Scientist: The target is an MmcQ/YjbR family DNA-binding protein from a Planctomycetales bacterium: MADFGFVRNFALSLPNARERSCYGTPAFYVGRTLFARFLNDGDSIVVKIDERDRERRMAADPQVFSVTDHYLNYPMMIVRLSAVDDDDLQELLRDACKVAAS

The starting minibinder is: MSKEEIEKLIKKAEKRLNRKLKEYGLSQYKIYIEDDKENERVILIVVDKNGKEVARDILPYDEAVDVFKDEGKEERNQFYNLMAQIPP

The two are predicted to dock like this:
């Protein structure tokens, strides 16, 4: 089961990833592009993701993957760490970092 | 770049970012860009309808010029970075 410590260590292992803090909540960037950040609920992160992949993930696992109203029109998705499969989480973070780098 | 040129740049950028909020259906928020001349940087601040700060970012002047020089990819990415910080 992934937690914020696992996410932080894994995100920083990705190519050119850097951490910045906003309101005490870690966020991860490639250059100027945010690809992931922690939420203050203690259990969720936001990841950069394209619309097609987001629709697929939310349809398959709506208890794990979601959006709020203000994310609806940009390429972000909420991931519930206590429910997400560890391999899926790593794939999502790698893909987010790759999309942010392109 | 002169301090007057920076002030004009960020004033225009602020208008564009707030127009983008309207376009995205997010008019409950407002974006301010403050000029921190002492440290040669700009501070981007998002407030909610109650005036509570919900996001911020800091750009040194040289980065701010690159980001806001036109209505391009870098400014759109900066907008997304700010929106991603807003609590659900």

All structures and binding effects here are computed, not measured.

Could K73E cost the binder some of its grip on the target?

Colleague: No, the predicted grip stays about as before. K73, in the binder's third helix, hydrogen-bonds to the backbone of target S102, while glutamate finds no lasting partner. That bond appears dispensable. The parent sequence, our best design so far, keeps K73.

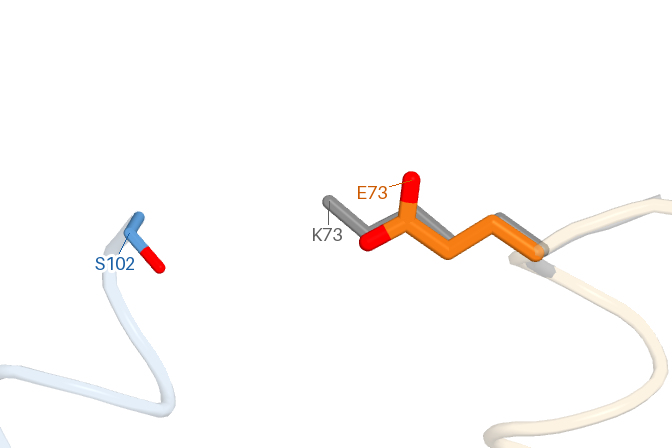
K73E beside target S102, with the old side chain gray, the new one orange and the target blue. Throughout, dashed lines are the polar contacts of just the one model drawn; the discussion ignores those that don't recur across predictions.

Scientist: How would L26P change the interaction with the target?

Colleague: It is predicted to strengthen it. L26, in a binder loop, rests against target H70, whereas proline has no steady contact in this model. Elsewhere, binder F79 meets target Y74, the M83 backbone bonds to target H70, and the I86 backbone switches its bond from target H70 to Y71. Proline's rigidity may help settle the surrounding interface. L26P enters the parent sequence.

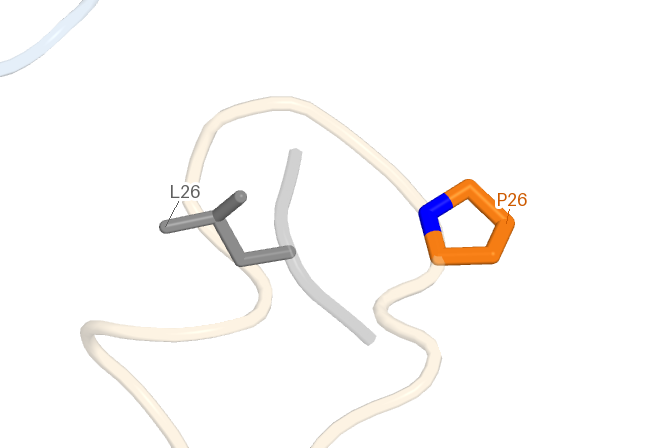
L26P, with the old binder laid onto the new pose and no target residue near enough to draw.

Scientist: Rate A84S: helps, hurts, or neutral?

Colleague: It hurts predicted binding. A84, in the third helix, sits against target L34 and M76. Serine keeps the backbone hydrogen bonds to target R37 and Y71 but loses the L34 contact. A polar hydroxyl probably suits this greasy spot poorly, and alanine stays.

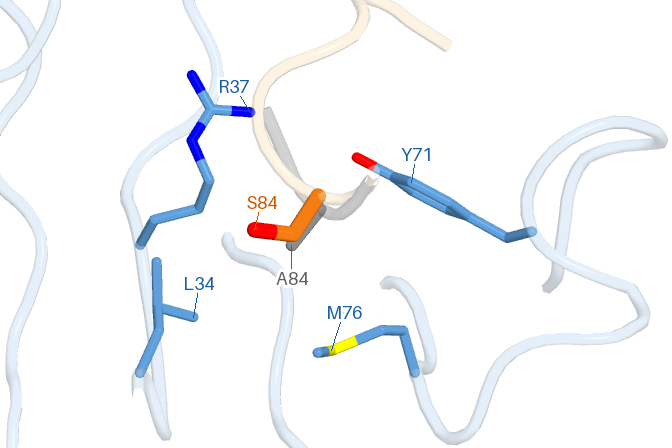
A84S among target L34, R37, Y71 and M76.

Scientist: Should I prioritize R56Y when choosing which binders to make?

Colleague: No particular reason; predicted binding is about unchanged. R56, on the binder's third strand, lies against target Y23 and bonds to it through the backbone. Tyrosine touches target C22 and Y23 without that bond. Binder N81 also gains contact with target T33, while E53 stops packing against target Y23. These exchanges may cancel out, and the substitution isn't kept.

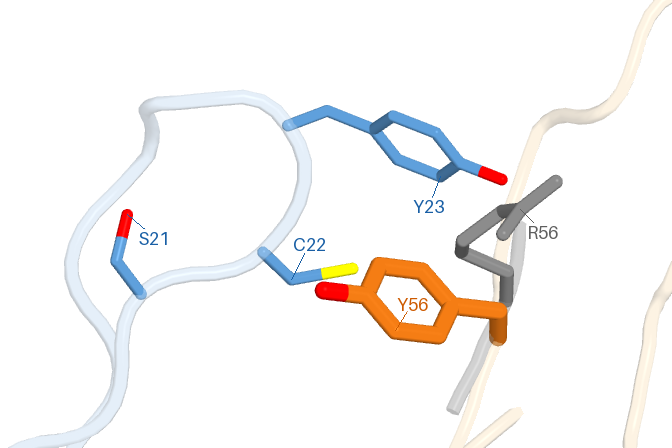
R56Y near target S21, C22 and Y23.

Scientist: Would R56M bind the target any differently from the parent sequence?

Colleague: No, essentially no differently in the predictions. Methionine still leans on target Y23, the backbone bond goes, and binder N81 again reaches target T33. Together, these two variants suggest that position 56 needs no positive charge. The parent sequence retains arginine.

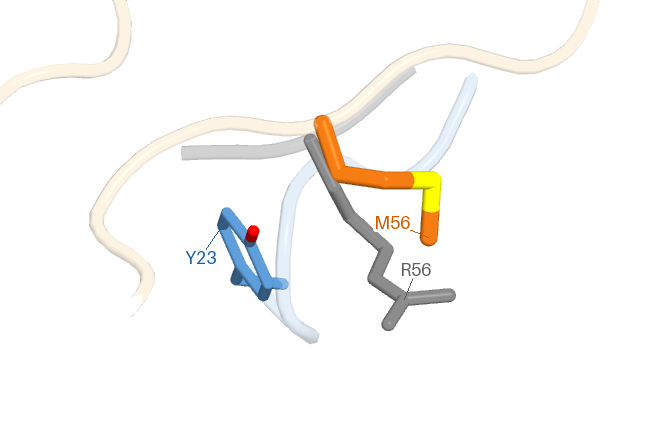
R56M next to target Y23.

Scientist: Could M83I cost the binder some of its grip?

Colleague: No, the modelled grip tightens greatly. M83, in the third helix, touches target Y74 and makes a backbone bond to H70. Isoleucine gives up that bond but nestles against target Y71, Y74 and M76, so its compact, branched shape probably fits this hydrophobic patch better. Binder Y29 and the P87 backbone also pick up target H70, while Y24 stops packing against target N73. M83I is carried forward.

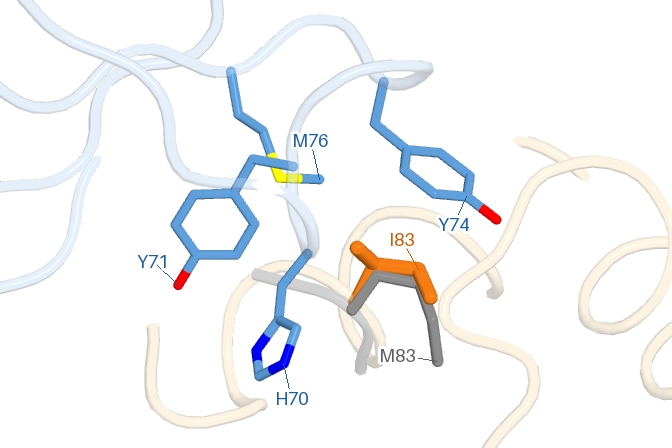
M83I with target H70, Y71, Y74 and M76.

Scientist: How would I83R change the interaction?

Colleague: It would weaken it sharply, by prediction. Arginine hydrogen-bonds to target H70 and still touches Y74 and M76, but loses Y71. Binder Y24 and G25 lose backbone bonds to target N73 and Y74, and P26 leaves target H70, which it touches in the parent sequence. New hydrogen bonds apparently cannot make up for putting a long, charged residue on this patch. I83 stays.

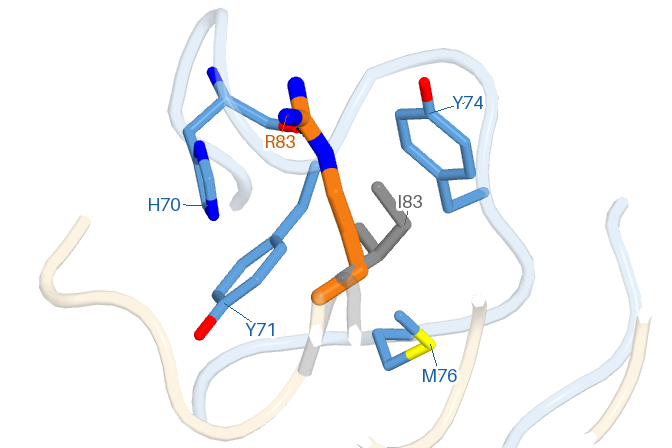
I83R with target H70, Y71, Y74 and M76.

Scientist: Does I86W help, hurt, or make no difference?

Colleague: It hurts, according to the model. In the binder's final loop, both residues lie against target H70 and make a backbone bond to Y71. However, binder Y29 and P87 lose their hold on target H70, although Y24 regains packing with N73. The larger ring may disturb its neighbors, and I86 remains.

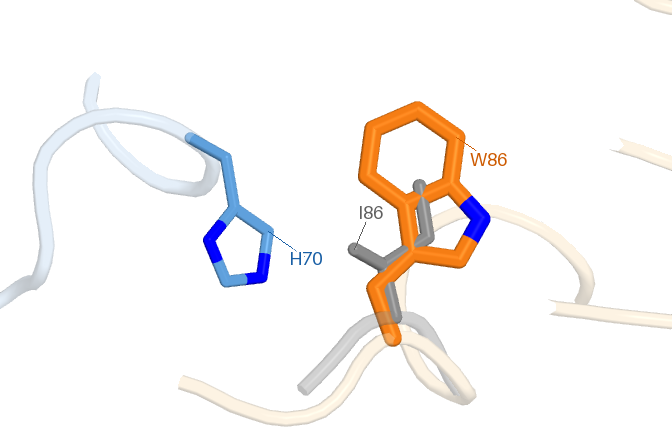
I86W beside target H70.

Scientist: Should Y80F be a priority to make?

Colleague: No, deprioritize it; predicted binding falls steeply. Y80, in the third helix, rests on target Y74 and P75, whereas phenylalanine touches P75 and M76. Binder Y29 and P87 also lose target H70. Removing the hydroxyl may reposition the ring, but no hydrogen bond from that group is evident, so the size of the loss is only partly explained. Y80 stays.

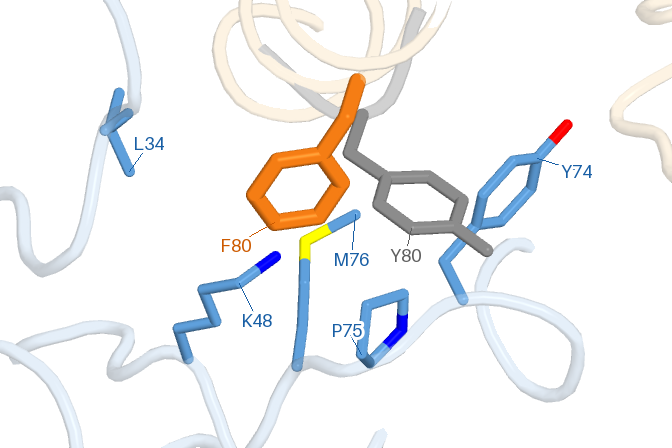
Y80F among target L34, K48, Y74, P75 and M76.

Scientist: Would Q85M leave the binder binding any differently from the parent sequence?

Colleague: Yes, it is expected to bind more strongly. At this position in the third helix, glutamine and methionine both touch target C22, so the contacts alone don't explain the gain. A nonpolar side chain may simply be a better neighbor for cysteine than an amide is. Q85M joins the parent sequence.

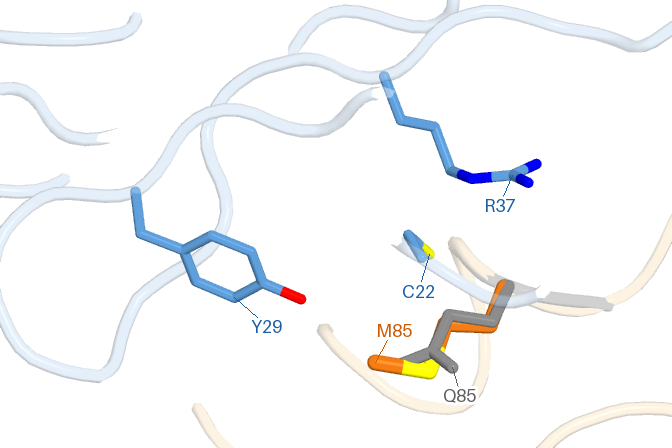
Q85M near target C22, Y29 and R37.

Scientist: Could D66E loosen the binder's grip?

Colleague: No, the computed grip is much the same. Aspartate, in the binder's second helix, only grazes target R32, and so does the longer glutamate. The extra reach seems to add nothing, and D66 remains.

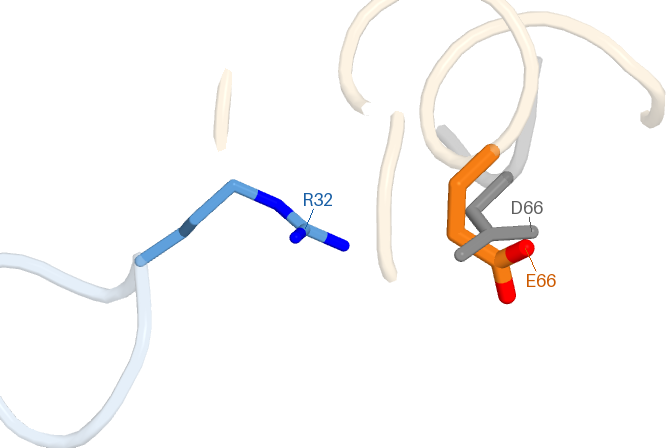
D66E near target R32.

Scientist: What would P26H do to the interaction?

Colleague: It is predicted to weaken it greatly. Proline rests against target H70; histidine instead bonds to the H70 backbone and to Y74, against which it also packs. Binder Y24 gains packing, but the backbone bonds from G25 to target Y74 and from P87 to target H70 vanish, as does the contact Y80 now makes with target M76. Proline may maintain a loop shape that matters more than the added bonds, and it stays.

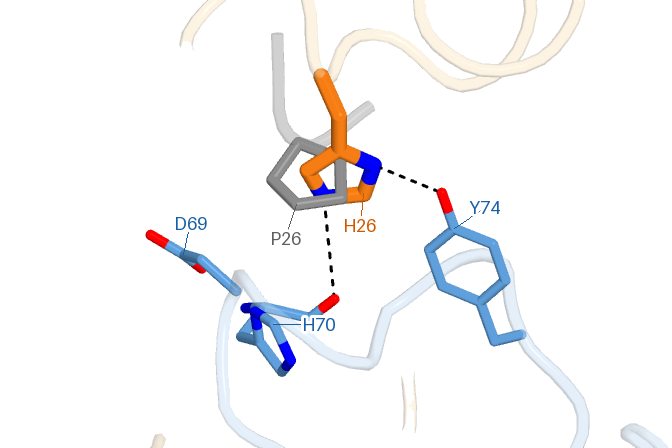
P26H with target D69, H70 and Y74.

Scientist: How do you rate N81L: helpful, harmful, or neutral?

Colleague: Very harmful to predicted binding. N81, in the third helix, hydrogen-bonds to the backbone of target R32 and L34, which leucine's side chain cannot do. The variant cannot be placed reliably on the target, so its contacts are unknown, but losing a polar anchor is a plausible cause. N81 is retained.

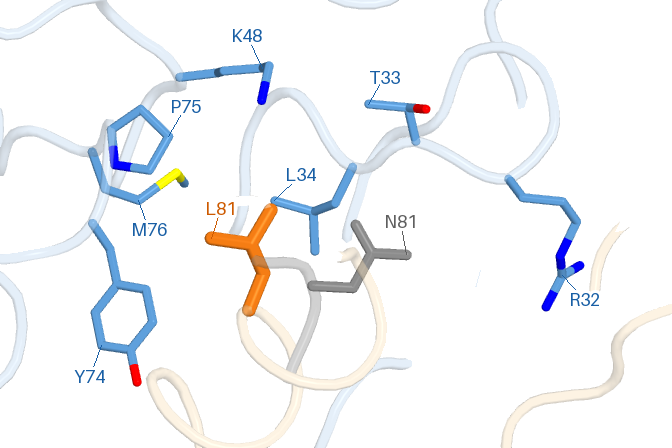
N81L with target R32, T33, L34, K48, Y74, P75 and M76.

Scientist: Should I put P26D high on the list to make?

Colleague: No, move it down; expected binding drops sharply. Aspartate trades proline's contact with target H70 for packing and a hydrogen bond with Y74. Despite gains at binder Y24 and I83, the G25 and P87 backbone bonds disappear, as with histidine. Leucine, histidine and aspartate all trail proline, which points to loop shape more than charge. P26 stays.

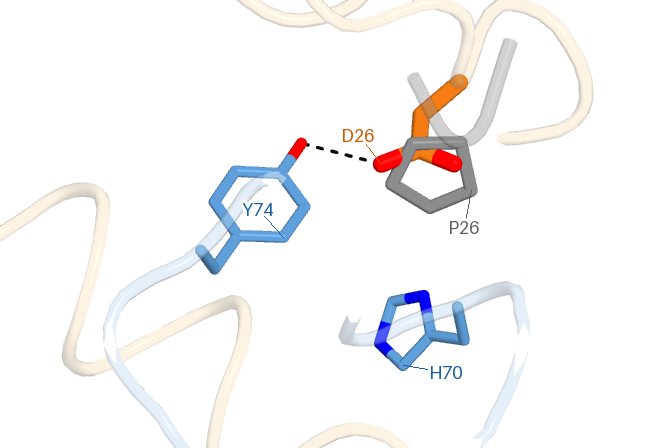
P26D beside target H70 and Y74.

Scientist: Would the Y24I variant bind any differently from the parent sequence?

Colleague: Yes, far more weakly in the prediction. Y24, in the binder's first helix, bonds through its backbone to target N73, and with isoleucine no dependable bound arrangement emerges. Isoleucine has the same backbone groups, so that contact doesn't explain the loss. Perhaps its branching suits the helix poorly, or the tyrosine ring supports the adjoining loop. Y24 is kept.

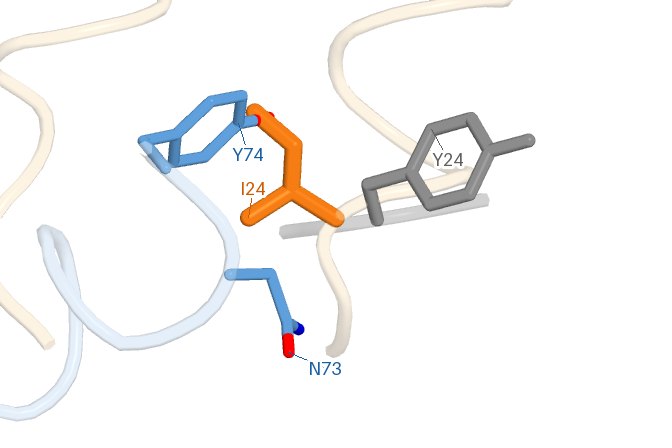
Y24I laid onto the earlier design's pose, with target N73 and Y74.

Scientist: Could Y80M cost the binder some grip?

Colleague: Yes, the predicted grip loosens. In this parent sequence, Y80 spans target Y74, P75 and M76. Methionine keeps only P75, and binder E63 loses contact with target R32. A flexible chain probably covers this surface less well than tyrosine, which stays.

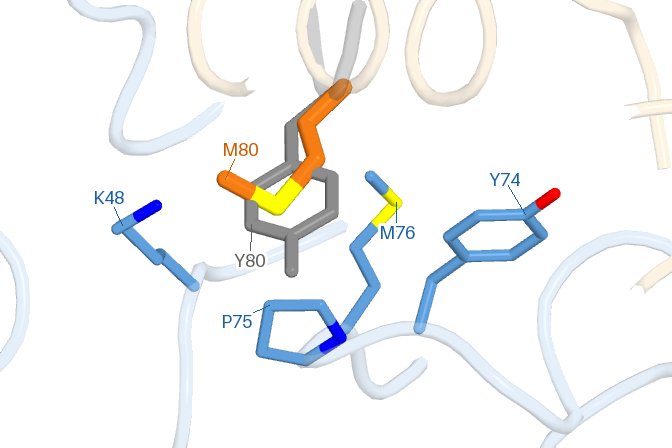
Y80M with target K48, Y74, P75 and M76.

Scientist: And how would Y80G change the interaction?

Colleague: It would weaken it severely in the model. Glycine gives up tyrosine's packing against target Y74, P75 and M76, merely brushing M76, and may also destabilize the helix. Every replacement here loses target Y74, a possible common cause, though that doesn't explain why methionine costs less than phenylalanine. Y80 remains.

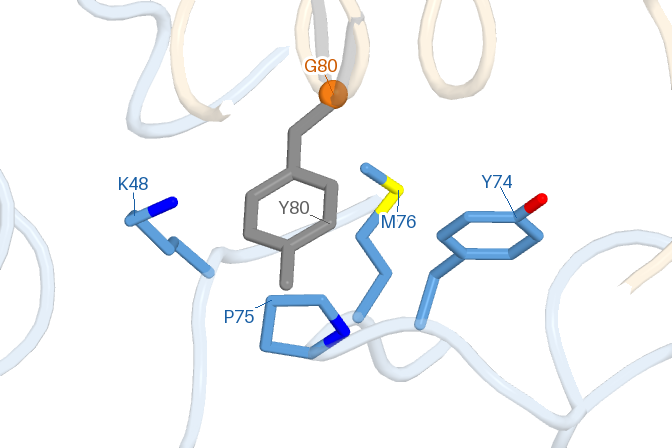
Y80G with target K48, Y74, P75 and M76.

Scientist: Rate E74I: helps, hurts, or neutral?

Colleague: It hurts predicted binding badly. Binder E74, in the third helix, forms a salt bridge with target R32, while isoleucine makes no lasting contact. Binder K73 also loses target S102, and N77 loses target T33. Since K73E sheds the S102 bond with little effect, the missing charge pair is the likelier cause. E74 stays.

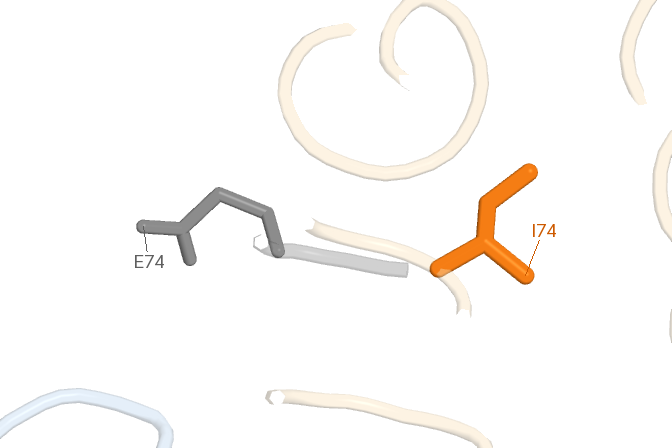
E74I, with the old binder laid onto the new pose and no target residue near enough to draw.

Scientist: Which design comes out best overall?

Colleague: The one carrying L26P, M83I and Q85M. It has a confidently modelled interface and is predicted to bind far better than the starting design. Its sequence is: MSKEEIEKLIKKAEKRLNRKLKEYGPSQYKIYIEDDKENERVILIVVDKNGKEVARDILPYDEAVDVFKDEGKEERNQFYNLIAMIPP

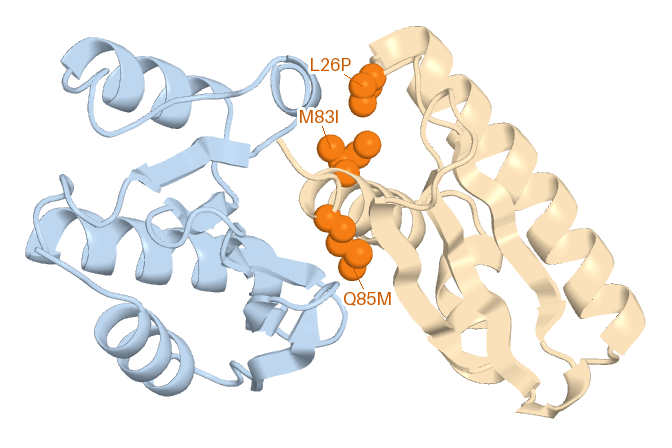
The whole final complex, with the target pale blue, the binder pale orange and the side chains from L26P, M83I and Q85M as orange spheres.

Scientist: So what does this target want from a binder?

Colleague: The predictions favor a helix that lays closely fitting, largely nonpolar side chains across target Y71, Y74, P75, M76 and L34. On the binder, that means tyrosine at 80, branched isoleucine at 83 and small alanine at 84, with methionine at 85 beside target C22. They also favor two polar anchors: binder N81 bonding to the backbone of target R32 and L34, and binder E74 pairing with the charge of target R32. Around target H70 and N73, they prefer binder Y24, a rigid P26, and isoleucine over the bulkier tryptophan at 86.

Binder positions 56, 66 and 73 tolerate the substitutions tried, without clear gain. The predictions argue against making either polar anchor hydrophobic, putting arginine at 83 or serine at 84, and replacing Y80, even with phenylalanine. They also disfavor giving up the fit of P26 or I83 for extra hydrogen bonds.